The target is a plasmid stabilization protein from Planctomycetia. Its binding site spans several strands, the loops beside them and a helical stretch near the C-terminus.

Target sequence: MNGRISKRRAAERDLVDVFHYYLSKKTLKTARGFLTQAEATFERLAKMPSLGTRYHLPGRDDVEVRYMPISRFRMYIVFYRPATDGVEILRVIHGARDIESLAGLHPG

Starting nanobody: QVKLEESGGGLVQAGGSLRLSCAASGRPISDYSVGWFRQTPGKERELVAAIIDNPGITHYADSVKGRFTISRDNAKSTVYLQMNSLKPEDTAVYYCAALDLLTGAAYWGPGTQVTVSS

Predicted structure:
Amino acid sequence: MNGRISKRRAAERDLVDVFHYYLSKKTLKTARGFLTQAEATFERLAKMPSLGTRYHLPGRDDVEVRYMPISRFRMYIVFYRPATDGVEILRVIHGARDIESLAGLHPG
Amino acid sequence: QVKLEESGGGLVQAGGSLRLSCAASGRPISDYSVGWFRQTPGKERELVAAIIDNPGITHYADSVKGRFTISRDNAKSTVYLQMNSLKPEDTAVYYCAALDLLTGAAYWGPGTQVTVSS
């Protein structure tokens, strides 16, 4: 039996934004590859919600948030919550974009 | 709010090694991606190395590839920069910076001096 995957609207928009980024900067194959690997990562998390690393929300230790890099696209990090029978996907965020920008470096 | 403190800087002969440490308190270092930066007087700060948590993805400036290694010990809430085969050009103040993985908020340490003599 497969665990459930639900996505918040913000996560759906994050996925669309990353897809369009790869479509414009790389190829359709890469853009589709990103979505395939994101979904594969979500499926792994739904089967084993404790796989990711705990993220510590300031002031909200009653809310469990975890994160895990997307396979083969590991600069992108899935933020999620364990749910009763699966996971809720909260965001998909580039984990180092701003640090590279601090030094004037491009992502990648 | 995370507080960062660098240590391990000092004076070393060319060809030598140093290990810098960046210790985090307040929040665990695992909530952040971490970069080491360096700056010489009159120049802009440059990224030397970065590590993204889990499983630690690393990035290096071309000038240090093969010589420097960034690593993370989440149990000690510390990020390290192992600097080997040091050159006089590596002389700088080295800073660690942490970016909150979710929010992008940035935090800086006060810096540590590395001086490589010829």

Nothing here was measured experimentally; all structures and binding effects are computational predictions. Each design adds mutations to the parent sequence, the best nanobody so far, and is compared with it. Mutated residues always belong to the binder, and target residues are marked as such.

## Design 1: D53P/L102K

In CDR2, Asp53 hydrogen-bonds to target Tyr67, while Leu102 in CDR3 rests against target Tyr55, Phe79 and Arg91. D53P/L102K is expected to be a much weaker binder. No reliable pose emerges. Proline may distort the loop, or lysine may be costly to bury among aromatic rings.

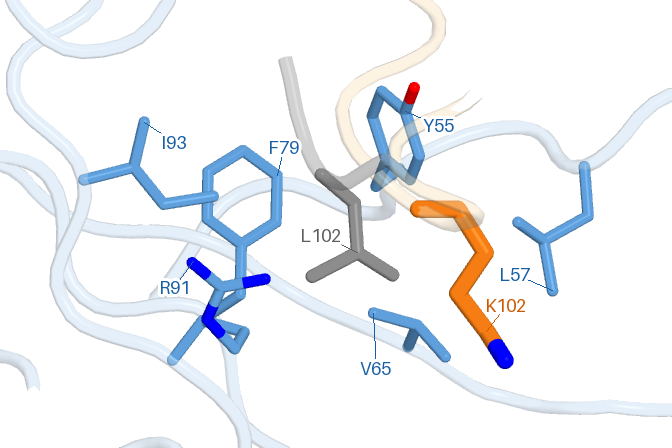
L102K, with the old side chain in gray, the new one in orange and target residues, including Tyr55, Phe79 and Arg91, in blue. Throughout, dashed lines are the polar contacts of just the one model drawn; the text follows the consensus of the predictions, so the two can differ.

## Design 2: T103L

Thr103 in CDR3 only grazes target Tyr55. With T103L, a much weaker binder is expected. The nanobody cannot be placed with confidence, and losing so slight a contact does not explain why.

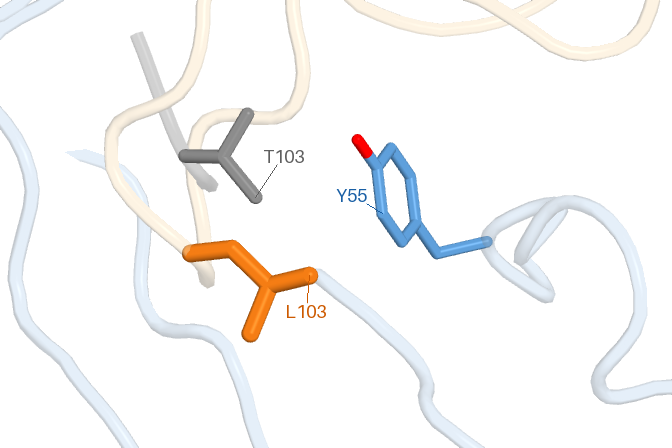
T103L beside target Tyr55.

## Design 3: P28D/P55E

Pro28 in CDR1 touches target His56. Pro55 in CDR2 lies against target Pro69 and Arg74, and its backbone hydrogen-bonds to that arginine. P28D/P55E is expected to bind much more weakly. Its pose is uncertain, but trading rigid prolines for acids could loosen the loops.

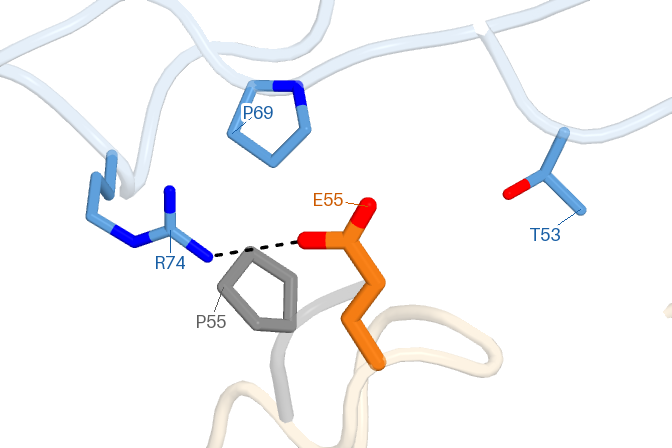
P55E near target Thr53, Pro69 and Arg74.

## Design 4: L101Q

Leu101 in CDR3 contacts target Tyr67 and Gly95. The expectation for L101Q is a much weaker binder, with no dependable pose. Glutamine is similar in size but polar, which suggests that this spot needs a hydrophobic side chain.

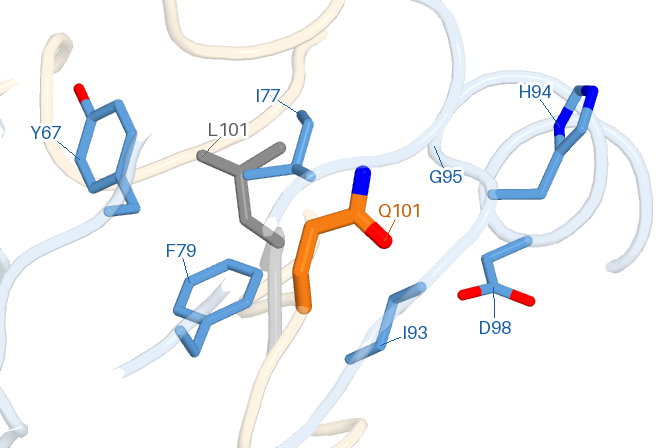
L101Q among target Tyr67, Ile77, Phe79 and Gly95.

## Design 5: D53N/L99R

D53N/L99R neutralizes Asp53, the partner of target Tyr67, and replaces Leu99 in CDR3, which touches target Asp98 and Ile99. This design is expected to be a stronger binder and becomes the parent sequence.

Asn53 hydrogen-bonds to the backbone of target Arg74 and meets target Ile77. Arg99 bonds to the backbone of target Arg97 and lies against target Leu102, while binder His59 gains contact with target Met75. Arginine plausibly suits the helix by combining a long aliphatic stem with a polar tip, though either mutation could supply the gain.

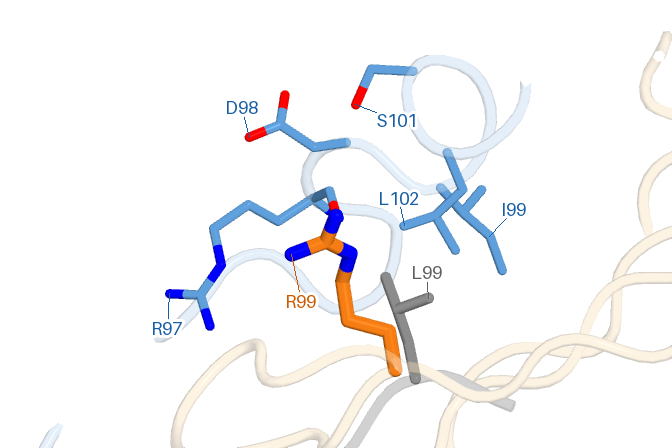
L99R beside target Arg97, Asp98, Ile99 and Leu102.

## Design 6: V34M/A106G

Val34 in CDR1 and Ala106 in CDR3 just brush target Ile99 and Leu102, respectively. V34M/A106G is expected to bind about as well as the parent sequence, which stays. Met34 finds no steady partner, and Gly106 remains marginal. Binder Trp108 gains a contact while His59 and Arg99 lose some, perhaps an even trade.

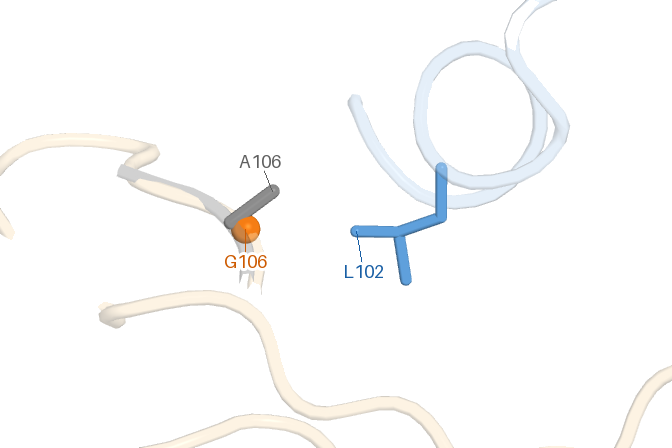
A106G next to target Leu102.

## Design 7: D31G/L101M

Asp31 in CDR1 touches target Tyr55 and hydrogen-bonds to the side chain and backbone of target His56. Leu101 now sits against target Tyr67 and Phe79. A weaker binder is expected from D31G/L101M.

Gly31 bonds through its backbone to target Tyr67 instead, Met101 keeps only target Phe79, and binder Arg27 loses its hydrogen bonds. A loosened CDR1 is a likely cause, although methionine may contribute.

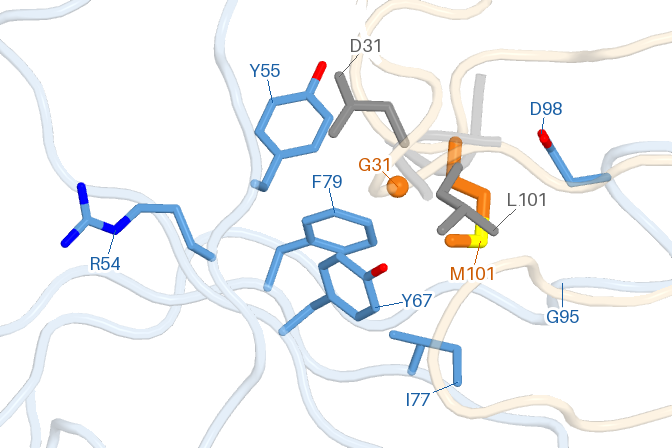
D31G/L101M with target Tyr55, Tyr67 and Phe79.

## Design 8: I57V

Ile57 in CDR2 leans on target Arg74 and Met75. I57V leaves expected binding essentially unchanged and is not kept. The shorter valine retains target Arg74 but loses Met75, suggesting that the latter contact is dispensable or offset by small shifts elsewhere.

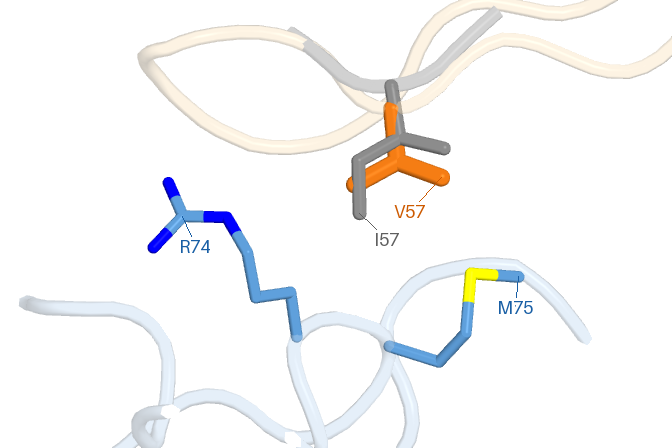
I57V beside target Arg74 and Met75.

## Design 9: P28T/N54D

Pro28 contacts target His56, and Asn54 in CDR2 hydrogen-bonds to target Thr53 while touching target Tyr67. P28T/N54D is expected to be a far weaker binder.

Thr28 has no stable contact, and Asp54 bonds through its backbone to target Tyr67. Binder Arg27 and Asp31 lose hydrogen bonds to target Tyr55 and His56, so the damage may spread along CDR1.

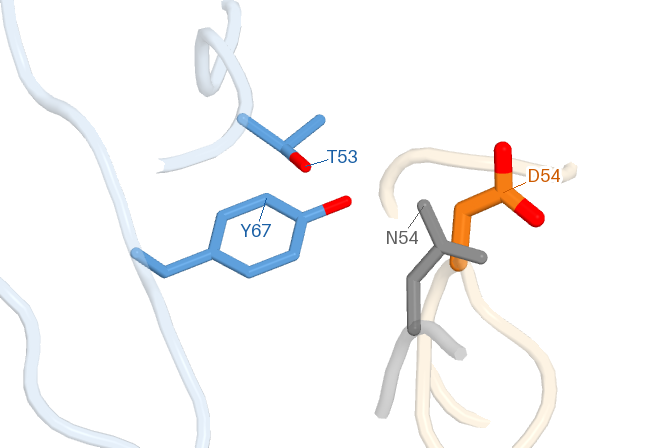
N54D near target Thr53 and Tyr67.

## Design 10: V34M/P55L

Val34 skims target Ile99, and the Pro55 backbone hydrogen-bonds to target Arg74. V34M/P55L yields what is expected to be a stronger binder, and both mutations enter the parent sequence.

Leu55 nestles against target Tyr67, Pro69 and Ile77, and binder Ile52 and Ile57 gain contacts on the same patch, although CDR1 loses some. Met34 remains peripheral. Better hydrophobic packing by CDR2 is the likelier explanation, but P55L is not tested alone.

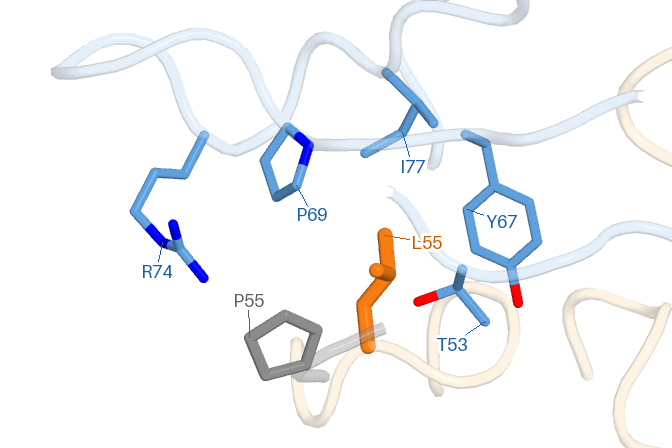
P55L among target Tyr67, Pro69, Arg74 and Ile77.

## Design 11: A50P/L55N

Ala50 in CDR2 hardly reaches target Ile99, whereas Leu55 covers target Tyr67, Pro69 and Ile77. Binding is expected to be much weaker with A50P/L55N.

Asn55 turns to target Arg74, bonding to its backbone, and Pro50 only grazes target Ile99 and Glu100. A polar amide probably cannot replace leucine's packing, and proline may also strain the binder's backbone.

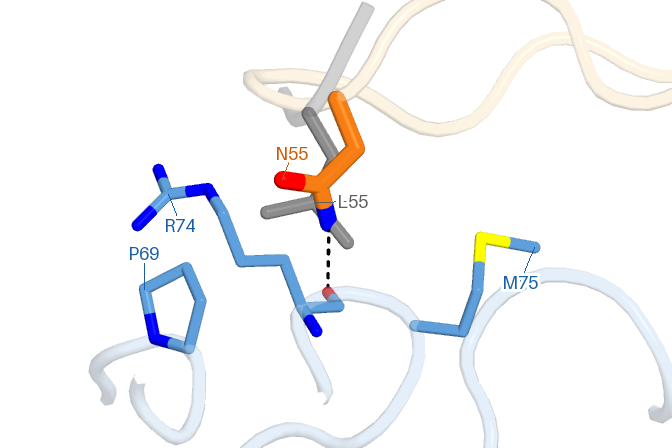
L55N near target Pro69, Arg74 and Met75, with the old binder laid onto the new pose.

## Design 12: N54F/L102F

The Asn54 backbone hydrogen-bonds to target Tyr67, and binder Leu102 sits against target Tyr55, Phe79 and Arg91. N54F/L102F is expected to be a much weaker binder.

Phe54 meets target Tyr67 and Ile77, and Phe102 adds target Leu57 and Leu90. However, binder Asn53 and Leu55 lose target Tyr67. The bulky rings may win their contacts by displacing well-placed neighbors.

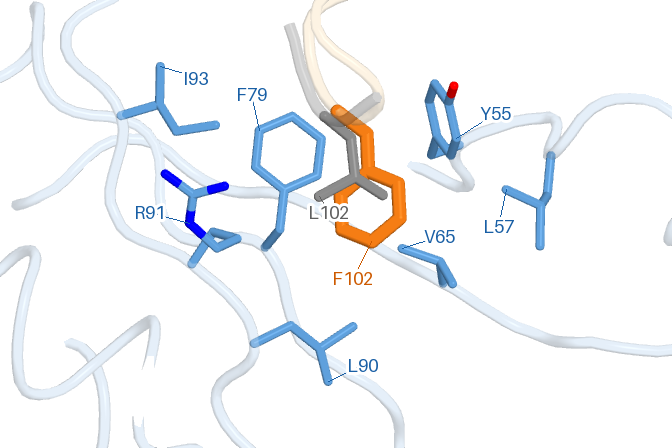
L102F among target Tyr55, Leu57, Phe79, Leu90 and Arg91.

## Design 13: L55K/L102M

L55K/L102M replaces the leucine on target Tyr67, Pro69 and Ile77 and the one on target Tyr55, Phe79 and Arg91. The expected result is a weaker binder.

Lys55 keeps only target Pro69, while Met102 exchanges target Arg91 for Leu90. A charge likely fits the hydrophobic patch under CDR2 poorly, though the methionine's share is unknown.

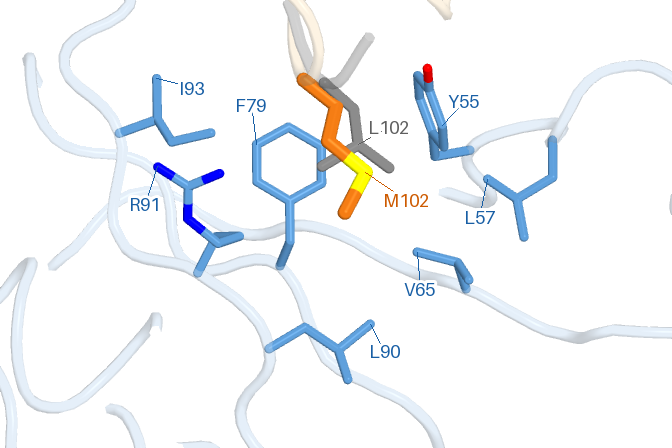
L102M with target Tyr55, Phe79, Leu90 and Arg91.

## Design 14: R27W/D31L

In CDR1, Arg27 and Asp31 both hydrogen-bond to target His56, and Arg27 also touches target Pro58. R27W/D31L is expected to bind far more weakly.

Trp27 makes no lasting contact, and Leu31 shifts to target Tyr55, Tyr67 and Phe79. This nonpolar contact apparently cannot make up for the lost polar hold on the target loop.

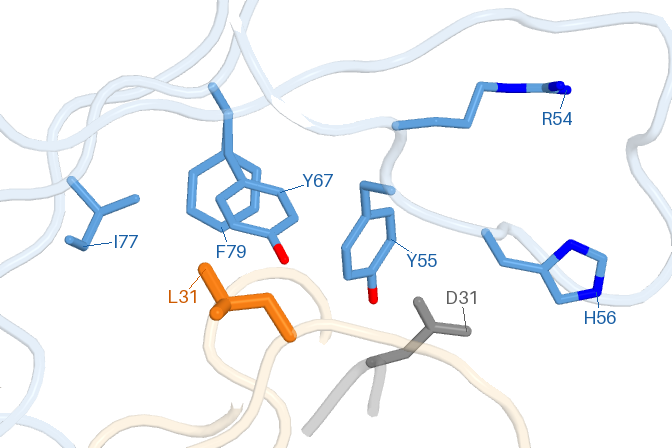
D31L near target Tyr55, His56, Tyr67 and Phe79.

## Design 15: T103L

Thr103 still only brushes target Tyr55, and T103L is now made in a parent sequence carrying V34M/D53N/P55L/L99R. Here it is expected to give a stronger binder, and it is carried forward.

Leu103 reaches target Leu57 and Pro58, a natural hydrophobic match, and binder Ala50 settles against target Ile99. The same mutation was strongly disfavored in design 2, so the intervening changes may seat the nanobody in a way that accommodates leucine.

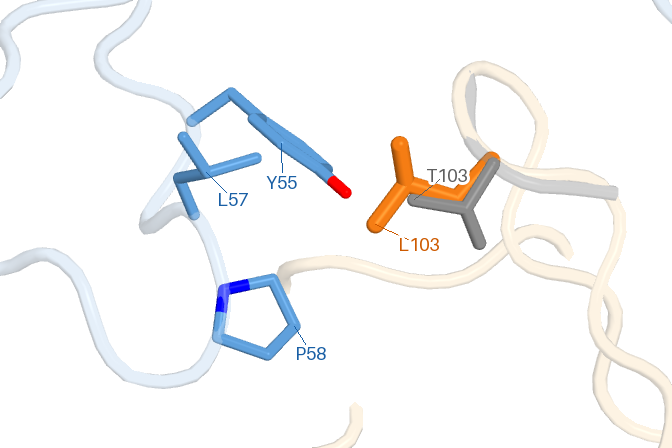
T103L beside target Tyr55, Leu57 and Pro58.

## Design 16: N53W/L103R

Asn53 now touches target Tyr67, and Leu103 covers target Leu57 and Pro58. N53W/L103R is expected to be a weaker binder. Trp53 has no consistent partner, and Arg103 moves to target Tyr55. Lost hydrophobic packing, excess bulk in CDR2 or both could be responsible.

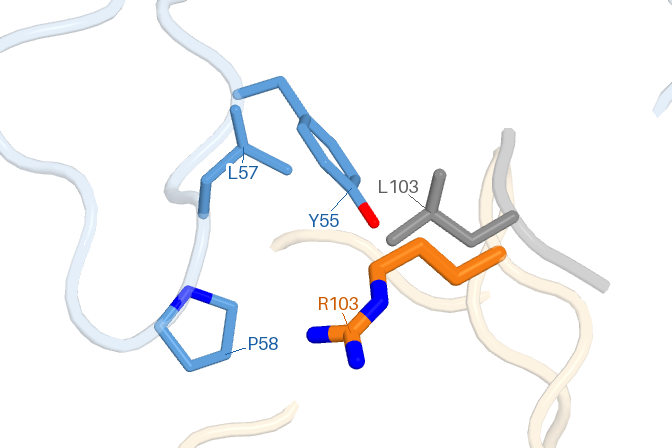
L103R with target Tyr55, Leu57 and Pro58.

## Design 17: R99P

Arg99 lies along target Asp98, Ile99 and Leu102, forming a salt bridge with the aspartate. R99P is expected to make a much weaker binder.

Pro99 retains only target Ile99, and binder Phe37 loses target Leu102. Proline has neither arginine's reach nor its charge and may bend CDR3, any of which could loosen the hold on the helix.

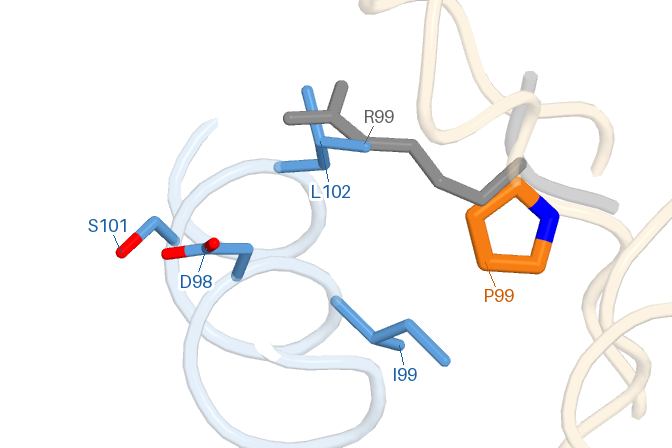
R99P beside target Asp98, Ile99 and Leu102.

## Design 18: I57Q/D100Y

Ile57 contacts target Pro69, Arg74 and Met75, while Asp100 in CDR3 hydrogen-bonds to target Tyr55. For I57Q/D100Y, much weaker binding is expected.

Gln57 bonds to the backbone of target Arg74 and keeps target Met75 but not Pro69. Tyr100 still touches target Tyr55 but bonds to the backbone of target His56, a link that binder Asp31 loses. The new hydrogen bonds seem to come at the cost of better interactions.

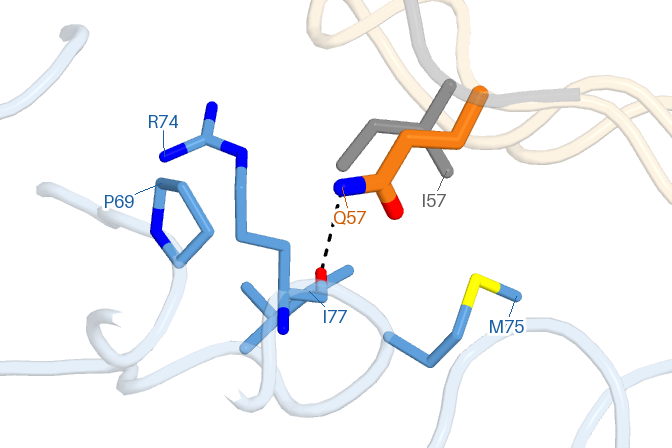
I57Q among target Pro69, Arg74, Met75 and Ile77.

## What the predictions favor

The best design overall is design 15, carrying V34M/D53N/P55L/L99R/T103L. It is expected to be a much stronger binder than the starting nanobody, and its interface is predicted with confidence.

Final sequence: QVKLEESGGGLVQAGGSLRLSCAASGRPISDYSMGWFRQTPGKERELVAAIINNLGITHYADSVKGRFTISRDNAKSTVYLQMNSLKPEDTAVYYCAARDLLLGAAYWGPGTQVTVSS

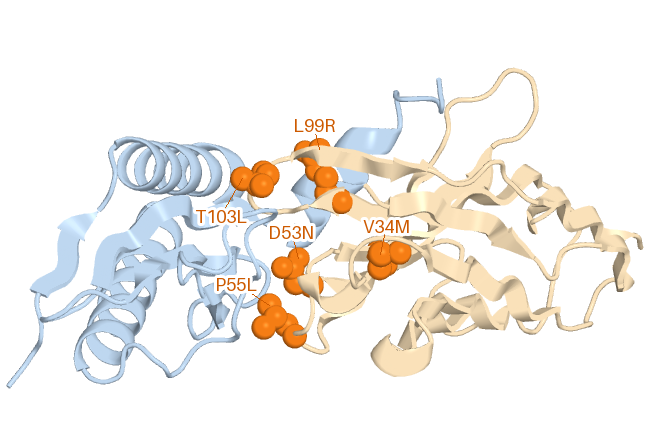
The final complex, with the target in pale blue, the binder in pale orange and side chains that differ from the start as orange spheres.

The predictions favor medium-sized aliphatic side chains over the target's strands and adjoining loops. In CDR3, Leu101 covers target Ile77, Phe79 and Ile93, and Leu102 meets target Tyr55, Phe79 and Arg91. Leu103 extends to target Leu57 and Pro58, though it helps only in the later parent sequence. In CDR2, Ile52, Leu55 and Ile57 share the patch around target Pro69 and Ile77, with valine tolerated at binder position 57.

Around this core, they favor specific polar partners: binder Asp31 for target His56, binder Asp100 for target Tyr55, and binder Arg99 for target Asp98. Compact asparagines at binder positions 53 and 54 sit by target Tyr67, while framework Phe37 and Trp108 cover the target's helix.

They disfavor a polar side chain at binder position 101 and proline at 99. Paired mutations, which are harder to interpret, also argue against polar or charged residues at 55, large aromatics at 53, 54, 100 or 102, and replacing Arg27, Pro28 or Asp31 in CDR1.